# A minibinder against an Actinoplanes DUF2267 domain-containing protein

Target sequence: MDQDDLLGRIQTTARLHGRNESRRVTATVLGVMRDLLPASAYRRLTGPLPADLRLPPPEPGRIVEIIDCRRFLTRVADRLYADDAAFLTRVVLAELNAGARGTTPSDLAHLVPSDLRPLFRSRPEQPWQALPAPSAQTFRRSGTEGPSS

Starting binder: HGLEDLSKKDLKLYFTKEGQELVNEFLSRIERRINYAIKKGRIKTEEEILEHYKAVQKESRKEVKNKRIWEVFLSEGEKVYKEIVKEFRKR

Modelled complex:
């Protein structure tokens, strides 16, 4: 039960350039979830995760934000500077749901608005079936680009 | 500045899989941040491009402990930054 497998799976599925990027993406999605989950739910979700992915739980009594799916994904996009935030979020949530650990995002879907629930219930898919293509100038094509050369 | 300026030992570190992943993450972070900000209309001048580039440097510095790899980051990152500015000037 190695928590490093989570970040590695996210890195591979999302085709991220390395483990630090995988950690930043994962922590950002968890951070947006923190904004809209009660403290006890966030603690249950993050308790089995590596310490570097756990933000402090929100203070008890904090007013939980009610945000829809579009606002959720916009926060992820703005914090990551990512045009593909919906894809990245789906990968993170699917891998959290697939893990053999305590509370999953799917277990918490009832705590969020109805249009956000399918995202919280994301499931892993075959890699080539799951990926909408980002724009041609995305970072996923950096490195040895230049196929016509 | 570039790879030509590195010692043989520094080149060996750069060519490890781990070193290459760290540099590629940094370069991707530069492109992603600046391209997103341009798309959102948050960058309108070259000075703003520089501000975002400097922000990526500061954030990434925390993630890279090896000084020799960081020097490669700065060298390779400056190339990416300059290309972004060149493309921006054509707009």
């Amino acid at each position: 039960m190695d928590q490093d497998d989570l970040l590695g799976r996210i890195q591979t599925t999302a085709r991220l350039h390395g483990r630090n990027e995988s950690r930043r993406v994962t922590a950002t999605v968890l951070g947006v979830m923190r904004d809209l989950l009660p403290a006890s739910a966030y603690r249950r979700l993050t308790g089995p995760l590596p310490a570097d992915l756990r933000l402090p739980p929100p203070e008890p009594g904090r007013i939980v934000e009610i945000i829809d799916c579009r606002r959720f994904l916009t926060r992820v996009a703005d914090r990551l500077y990512a045009d593909d935030a919906a894809f990245l979020t789906r990968v993170v949530l699917a891998e959290l749901n697939a893990g053999a650990r305590g509370t999953t995002p799917s277990d918490l879907a009832h705590l969020v608005p109805s249009d956000l629930r399918p995202l919280f219930r994301s499931r892993p898919e075959q890699p080539w079936q799951a990926l909408p293509a980002p724009s041609a100038q995305t970072f996923r094509r950096s490195g040895t680009e230049g196929p016509s050369s | 500045h570039g790879l030509e300026d590195l010692s043989k030992k520094d080149l060996k570190l750069y060519f490890t899989k781990e070193g290459q992943e760290l540099v590629n993450e940094f370069l991707s972070r530069i492109e992603r941040r600046i391209n997103y900000a341009i798309k959102k209309g948050r960058i309108k001048t070259e000075e703003e491009i520089l501000e975002h580039y400097k922000a990526v440097q500061k954030e990434s510095r925390k993630e890279v402990k090896n000084k020799r790899i960081w020097e490669v980051f700065l060298s390779e990152g400056e190339k990416v930054y300059k290309e972004i500015v060149k493309e921006f000037r054509k707009r």

The site has two patches. One runs from target loop residues His17 and Gly18 into a helix bearing Arg19, Asn20, Glu21 and Arg24. The other joins the target's helical Ala77 and Asp78 to loop residues Tyr81, Ala82 and Asp83. The 91-residue binder lays helix 2 across both.

All structures and outcomes here are computed rather than measured, and may be mistaken. Mutations are always in the binder, and each mutant is made from and compared with the current lead, initially the starting design.

## Helix 2 around target Tyr81

The mutation p.Ala37Leu enlarges a helix 2 residue that has no steady target contact. The leucine form is predicted to perform better than the starting design and becomes the current lead. Leu37 rests against target Tyr81, probably covering ring surface that alanine cannot reach, while binder Arg32 withdraws from target Tyr81 and Ala82.

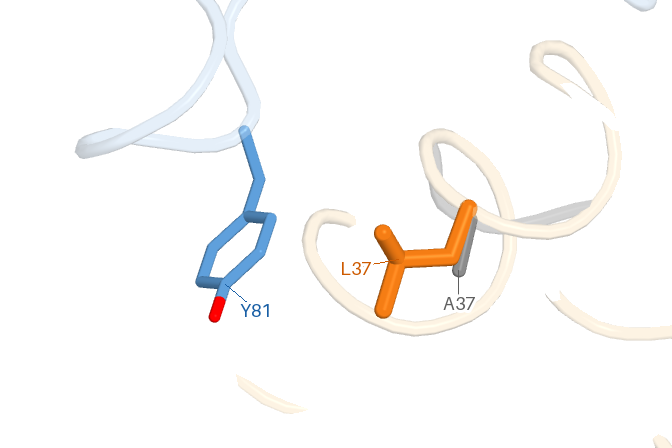
The p.Ala37Leu site beside target Tyr81, with the old side chain gray, the new one orange and the target blue. Throughout, dashed lines are the polar contacts of just the one model drawn; the description keeps to bonds found in a majority of the models.

In p.Tyr36Val, valine replaces a ring that lies against target Ala77, Asp78, Tyr81 and Ala82 and hydrogen-bonds to Asp78. The computed verdict is a greatly impaired binder. No reliable pose emerges, plausibly because valine offers neither the broad ring nor its hydroxyl.

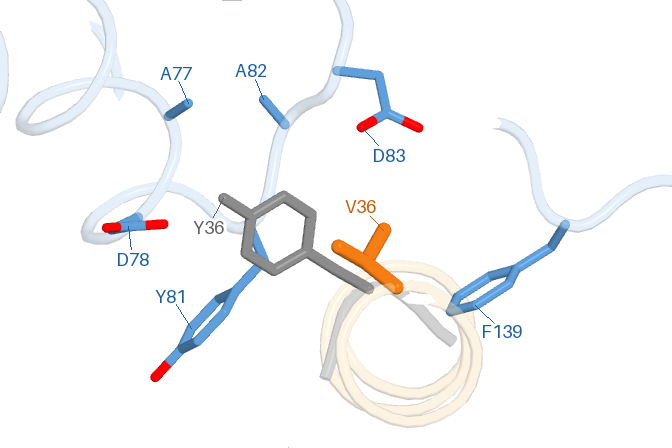
The p.Tyr36Val mutant laid onto the earlier pose, with target Ala77, Asp78, Tyr81 and Ala82.

The mutant p.Arg29Lys/p.Tyr36Val pairs that valine with a change at binder Arg29, which touches the like-charged target Arg24. The pair is expected to impair binding severely. The binder again cannot be placed with confidence, and since the valine alone does this, the lysine's effect is unknown.

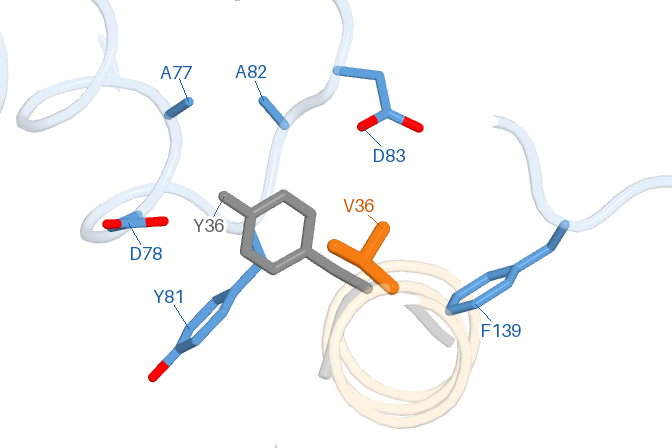
The p.Tyr36Val site of the double mutant laid onto the earlier pose, near target Asp78 and Tyr81.

## The face toward target His17 to Arg24

With p.Glu21Asp/p.Arg29Glu/p.Leu37Phe, helix 2 changes where it grazes target Gln11, His17 and Gly18, meets target Arg24 and covers target Tyr81, respectively. Set against the current lead, its modelled binding is far inferior. The pose shifts, and Glu29 hydrogen-bonds to target Tyr81 instead of pairing with target Arg24. Phe37 still touches that ring, but binder Glu25 leaves target His17 and Gly18. No single mutation can be blamed.

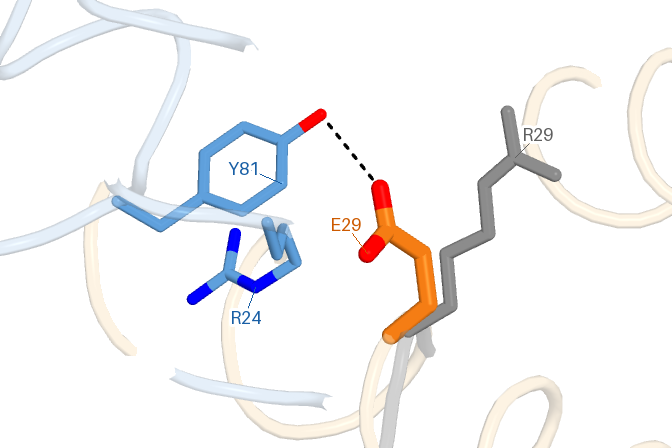
The p.Arg29Glu site with target Arg24 and Tyr81.

The mutant p.Leu37Ala/p.Glu63Asp removes the leucine on target Tyr81 and shortens a helix 3 glutamate that touches target Asn20 and forms a salt bridge with target Arg24. This form is predicted to perform worse than the current lead. Ala37 has no steady contact and Asp63 only grazes target Asn20. Undoing the earlier leucine gain may be explanation enough.

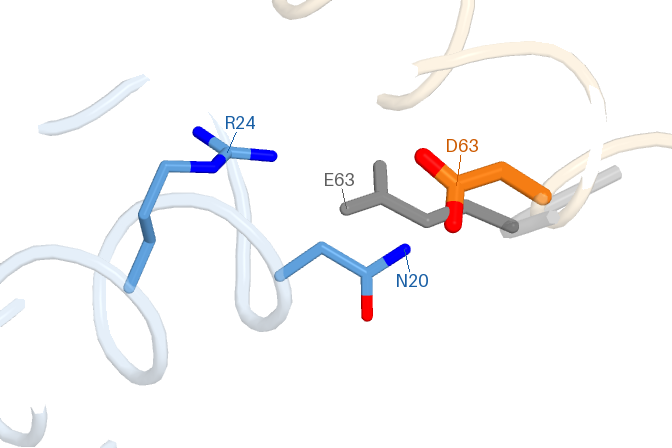
The p.Glu63Asp site with target Asn20 and Arg24.

In p.Glu25Tyr/p.Arg29Glu, the arginine beside target Arg24 changes along with Glu25, which hydrogen-bonds to the target backbone from Gly18 to Glu21. The predicted verdict is a much poorer binder. Glu29 now forms a salt bridge with target Arg24, but the pose moves and Tyr25 makes none of the backbone bonds. A carboxylate suits the exposed amides at the start of a helix, and the new charge pair apparently cannot make up for its loss.

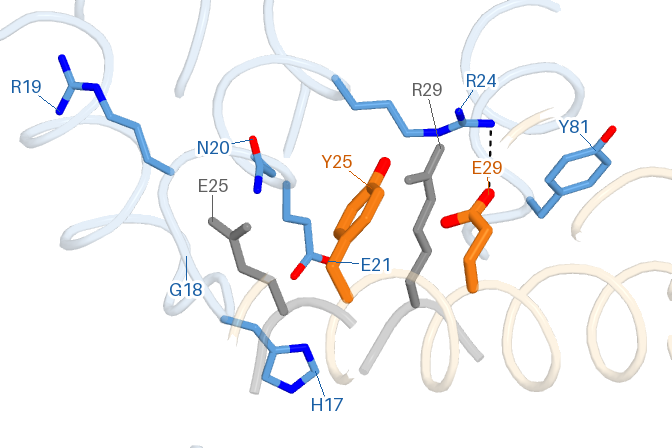
The p.Glu25Tyr/p.Arg29Glu sites with target His17 through Glu21, Arg24 and Tyr81.

## The amino terminus and the length of helix 2

The mutation p.His1Phe alters the binder's first residue, which has no lasting contact with the target. It is expected to make no real difference to binding and is not kept. Phe1 likewise stays off the target.

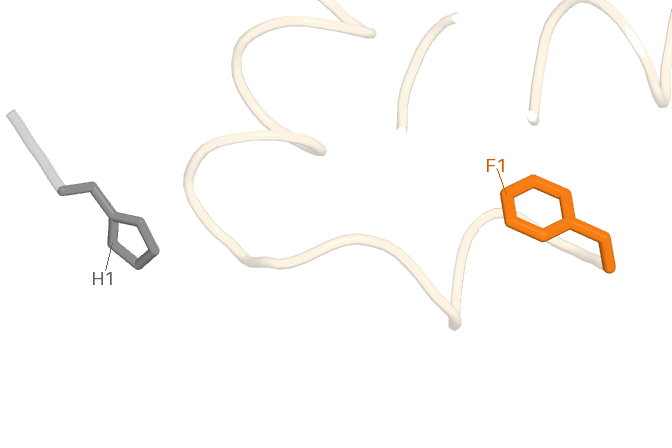
The p.His1Phe site, with no target residue close enough to draw.

The mutant p.Arg29Gln/p.Tyr36His/p.Lys39Leu changes the neighbor of target Arg24, the ring bonded to target Asp78 and the lysine paired with target Asp83. Its computed binding is far inferior to the current lead's, and no dependable pose results. Losing Tyr36 is a likely contributor, although histidine is not tested alone.

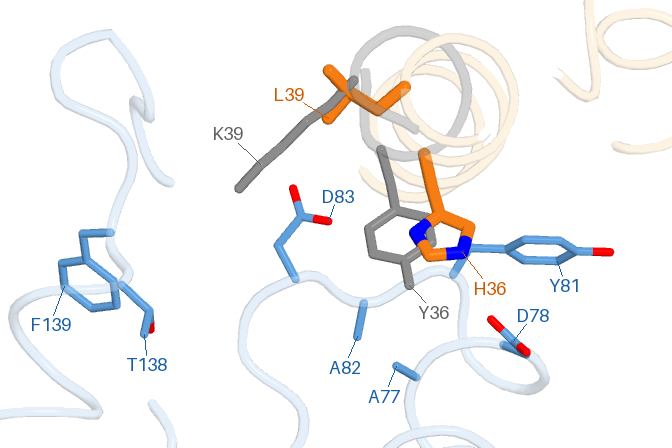
The p.Tyr36His/p.Lys39Leu sites with target Ala77, Asp78, Tyr81, Ala82 and Asp83.

With p.Glu25Asn/p.Tyr36Val/p.Lys39Tyr, the backbone-binding glutamate is replaced together with those same partners of target Asp78 and Asp83. This form is predicted to perform far worse than the current lead. Its placement is uncertain, as with Val36 alone, so it says little about the other two mutations.

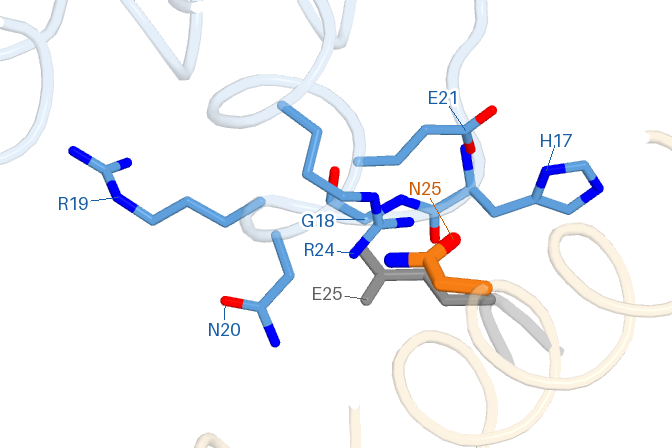
The p.Glu25Asn site laid onto the earlier pose, with target His17 through Glu21 and Arg24.

In p.Arg29Trp, a large neutral ring replaces the positive charge beside target Arg24. The modelled verdict is an impaired binder. Trp29 touches target Arg24, Leu80 and Tyr81, but the pose shifts and binder Glu63 loses its salt bridge. Accommodating the ring seems to cost more than its contacts return.

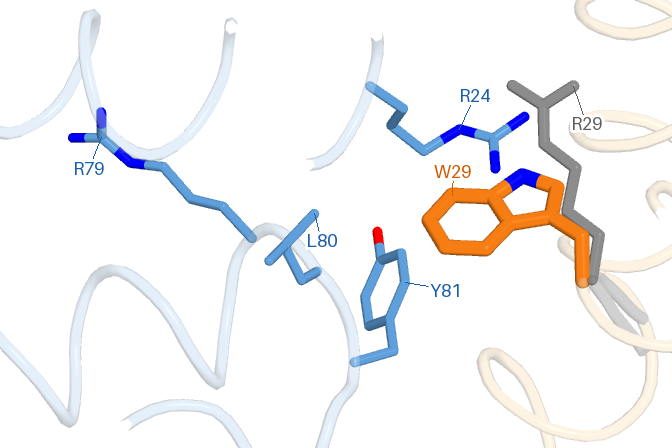
The p.Arg29Trp site with target Arg24, Arg79, Leu80 and Tyr81.

The mutant p.Glu25Asn/p.Ser28Phe/p.Arg29Gln alters the backbone-binding glutamate, a serine against target His17 and the arginine against target Arg24. The combination is expected to impair binding greatly. Without a trustworthy pose the cause stays open, though both the lost carboxylate and crowding by Phe28 are plausible.

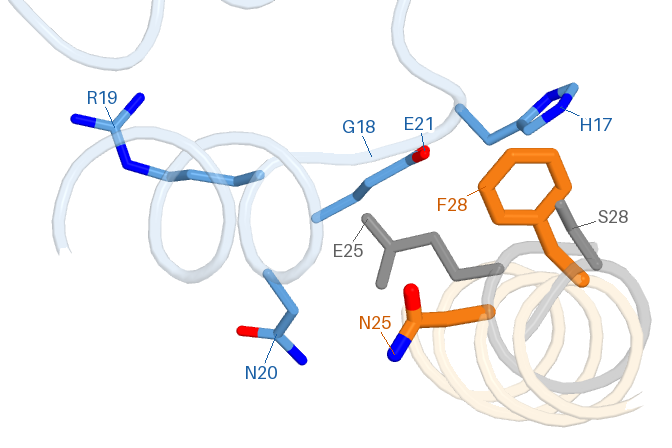
The p.Glu25Asn/p.Ser28Phe sites with target His17 through Glu21.

The mutation p.Arg33Gln replaces a side chain that both lies against target Tyr81 and hydrogen-bonds to it. Beside the current lead, its predicted binding is far inferior. Gln33 keeps the contact but not the bond, the pose moves, and binder Glu63 loses its salt bridge to target Arg24. Arginine's reach may help align the binder across both patches.

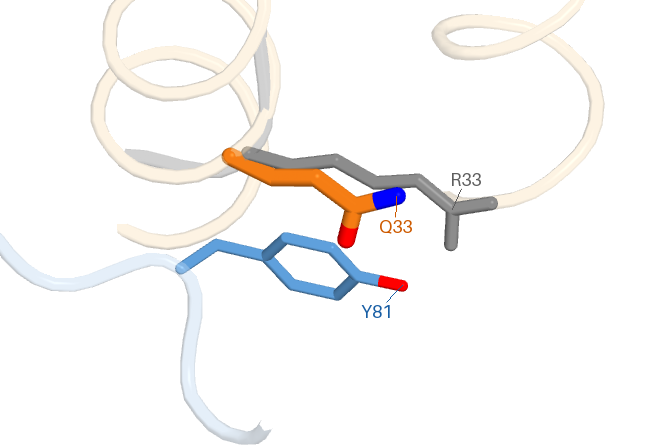
The p.Arg33Gln site with target Tyr81.

In p.Ile38Thr/p.Lys39Ile, a residue with no steady contact changes along with the lysine paired with target Asp83. This form is computed to perform on a par with the current lead and is not kept. The pose shifts and neither new residue holds the target, suggesting that this salt bridge is dispensable.

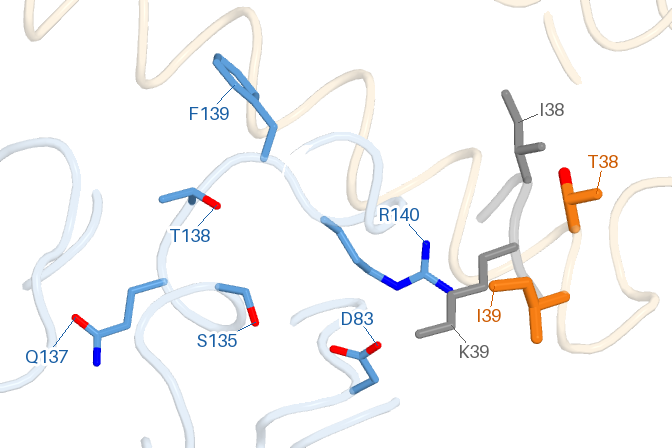
The p.Ile38Thr/p.Lys39Ile sites with target Asp83, Ser135 and Gln137 through Arg140.

## Around target Asn20 and the surrounding scaffold

The mutant p.His1Phe/p.Glu63Asp/p.Ile69Val shortens the glutamate touching target Asn20 and Arg24 and changes noncontacting residues at the amino terminus and in helix 4. The predicted verdict is an improved binder, and all three mutations enter the current lead.

Asp63 hydrogen-bonds to target Asn20. Binder Glu25 leaves target His17 and Gly18, gaining a hydrogen bond to target Asn20 and a salt bridge to target Arg24. This rearrangement may explain the gain, but no one mutation earns the credit: Phe1 alone appears neutral, and Asp63 also occurs in the poorer Ala37 mutant.

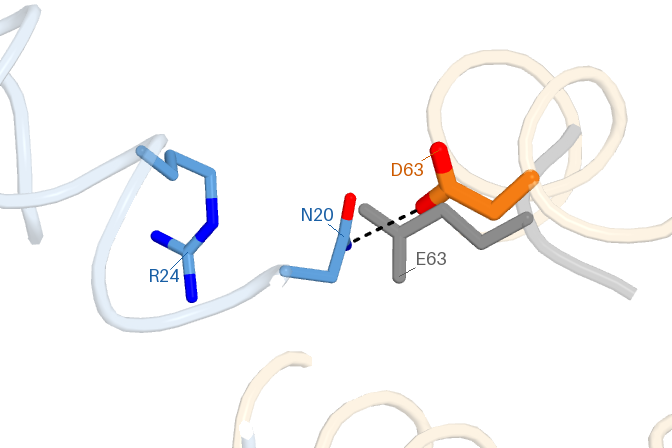
The p.Glu63Asp site of the triple mutant, with target Asn20 and Arg24.

With p.Thr16Ser/p.Leu50Lys, a loop residue and a helix 3 residue change, neither in steady contact with the target. The pair is expected to improve binding, and both are carried forward. The new residues also stay off the target, so contacts do not explain the gain.

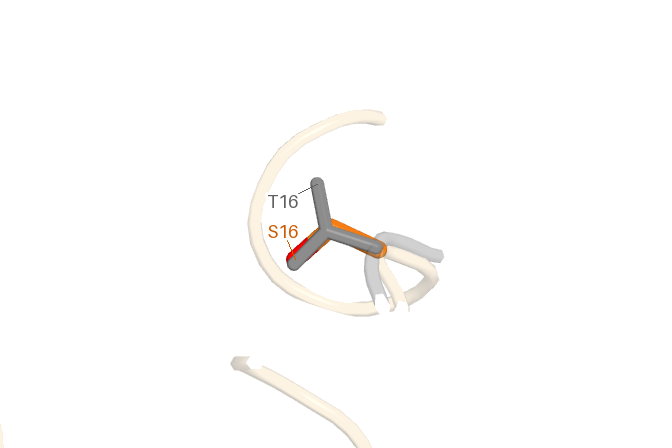
The p.Thr16Ser site, with no target residue near enough to draw.

The mutation p.Leu22Asn puts an amide in place of a helix 2 leucine resting on target Asn20. Its modelled binding is indistinguishable from the current lead's, and leucine stays. Asn22 hydrogen-bonds to target Asn20 while binder Glu25 and Asp63 lose their bonds to it, which looks like an even exchange of partners.

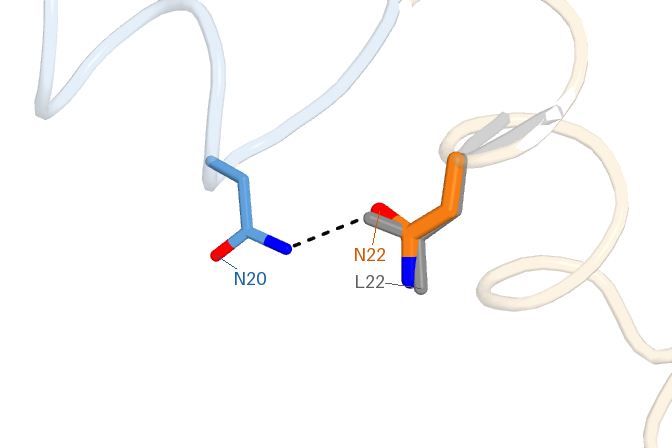
The p.Leu22Asn site with target Asn20.

The mutant p.Phe15Tyr/p.Leu22Asn repeats that change beside target Asn20 and adds a hydroxyl to a noncontacting ring in helix 1. It is predicted to perform about as well as the current lead and is not adopted. The same exchange of hydrogen bonds occurs, and Tyr15 finds no steady target partner.

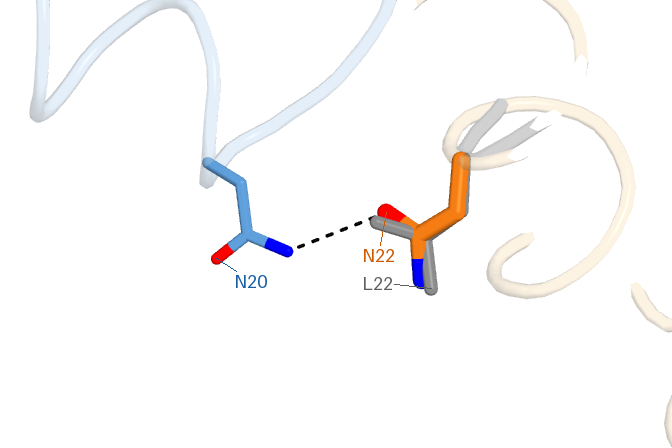
The p.Leu22Asn site of the double mutant, with target Asn20.

In p.Leu22Val/p.Arg42Lys, shorter side chains replace the leucine on target Asn20 and a loop arginine paired with target Asp78. The computed verdict is an impaired binder. Val22 only brushes target Asn20, and Lys42 loses the salt bridge despite keeping the charge. Hydrogen bonds from binder Glu25 and Asp63 to target Asn20, and from binder Arg33 to target Tyr81, also disappear. Lost reach at either position could be responsible.

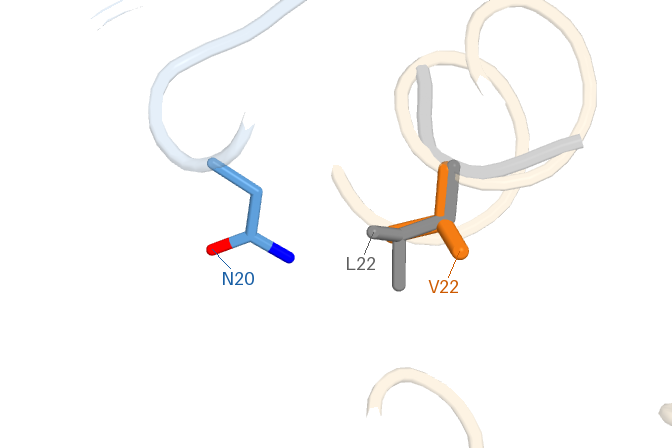
The p.Leu22Val site with target Asn20.

## The interface as a whole

The best design is p.His1Phe/p.Thr16Ser/p.Ala37Leu/p.Leu50Lys/p.Glu63Asp/p.Ile69Val, predicted to bind far better than the start and modelled with a confident interface.

Final binder: FGLEDLSKKDLKLYFSKEGQELVNEFLSRIERRINYLIKKGRIKTEEEIKEHYKAVQKESRKDVKNKRVWEVFLSEGEKVYKEIVKEFRKR

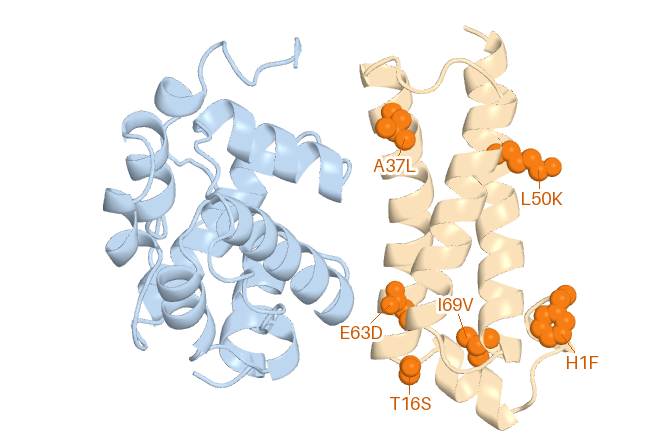
The final complex, with the target pale blue, the binder pale orange and side chains that differ from the start as orange spheres.

The predictions favor a helix that spans both patches. Around target Tyr81, they call for a long hydrogen-bonding arginine at binder position 33, a tyrosine at 36 that also bonds to target Asp78, and a hydrophobic leucine at 37. Single mutations support each of these choices.

Around target Asn20 and Arg24, they favor glutamate at binder position 25, with aspartate at 63 in the best combination and either leucine or asparagine at 22. Binder Arg42 appears worth keeping for target Asp78. The evidence for positions 25, 42 and 63 comes only from combined mutations, as do the gains involving the scaffold.

The predictions argue against shortening binder Arg33 or Tyr36, or giving up the Glu25 carboxylate, whereas the Lys39 salt bridge looks optional. Binder Arg29 sits beside a like charge, yet every mutant replacing it is predicted to bind worse, although only tryptophan is tested alone. An added contact or charge pair is best judged by what it displaces elsewhere in the interface.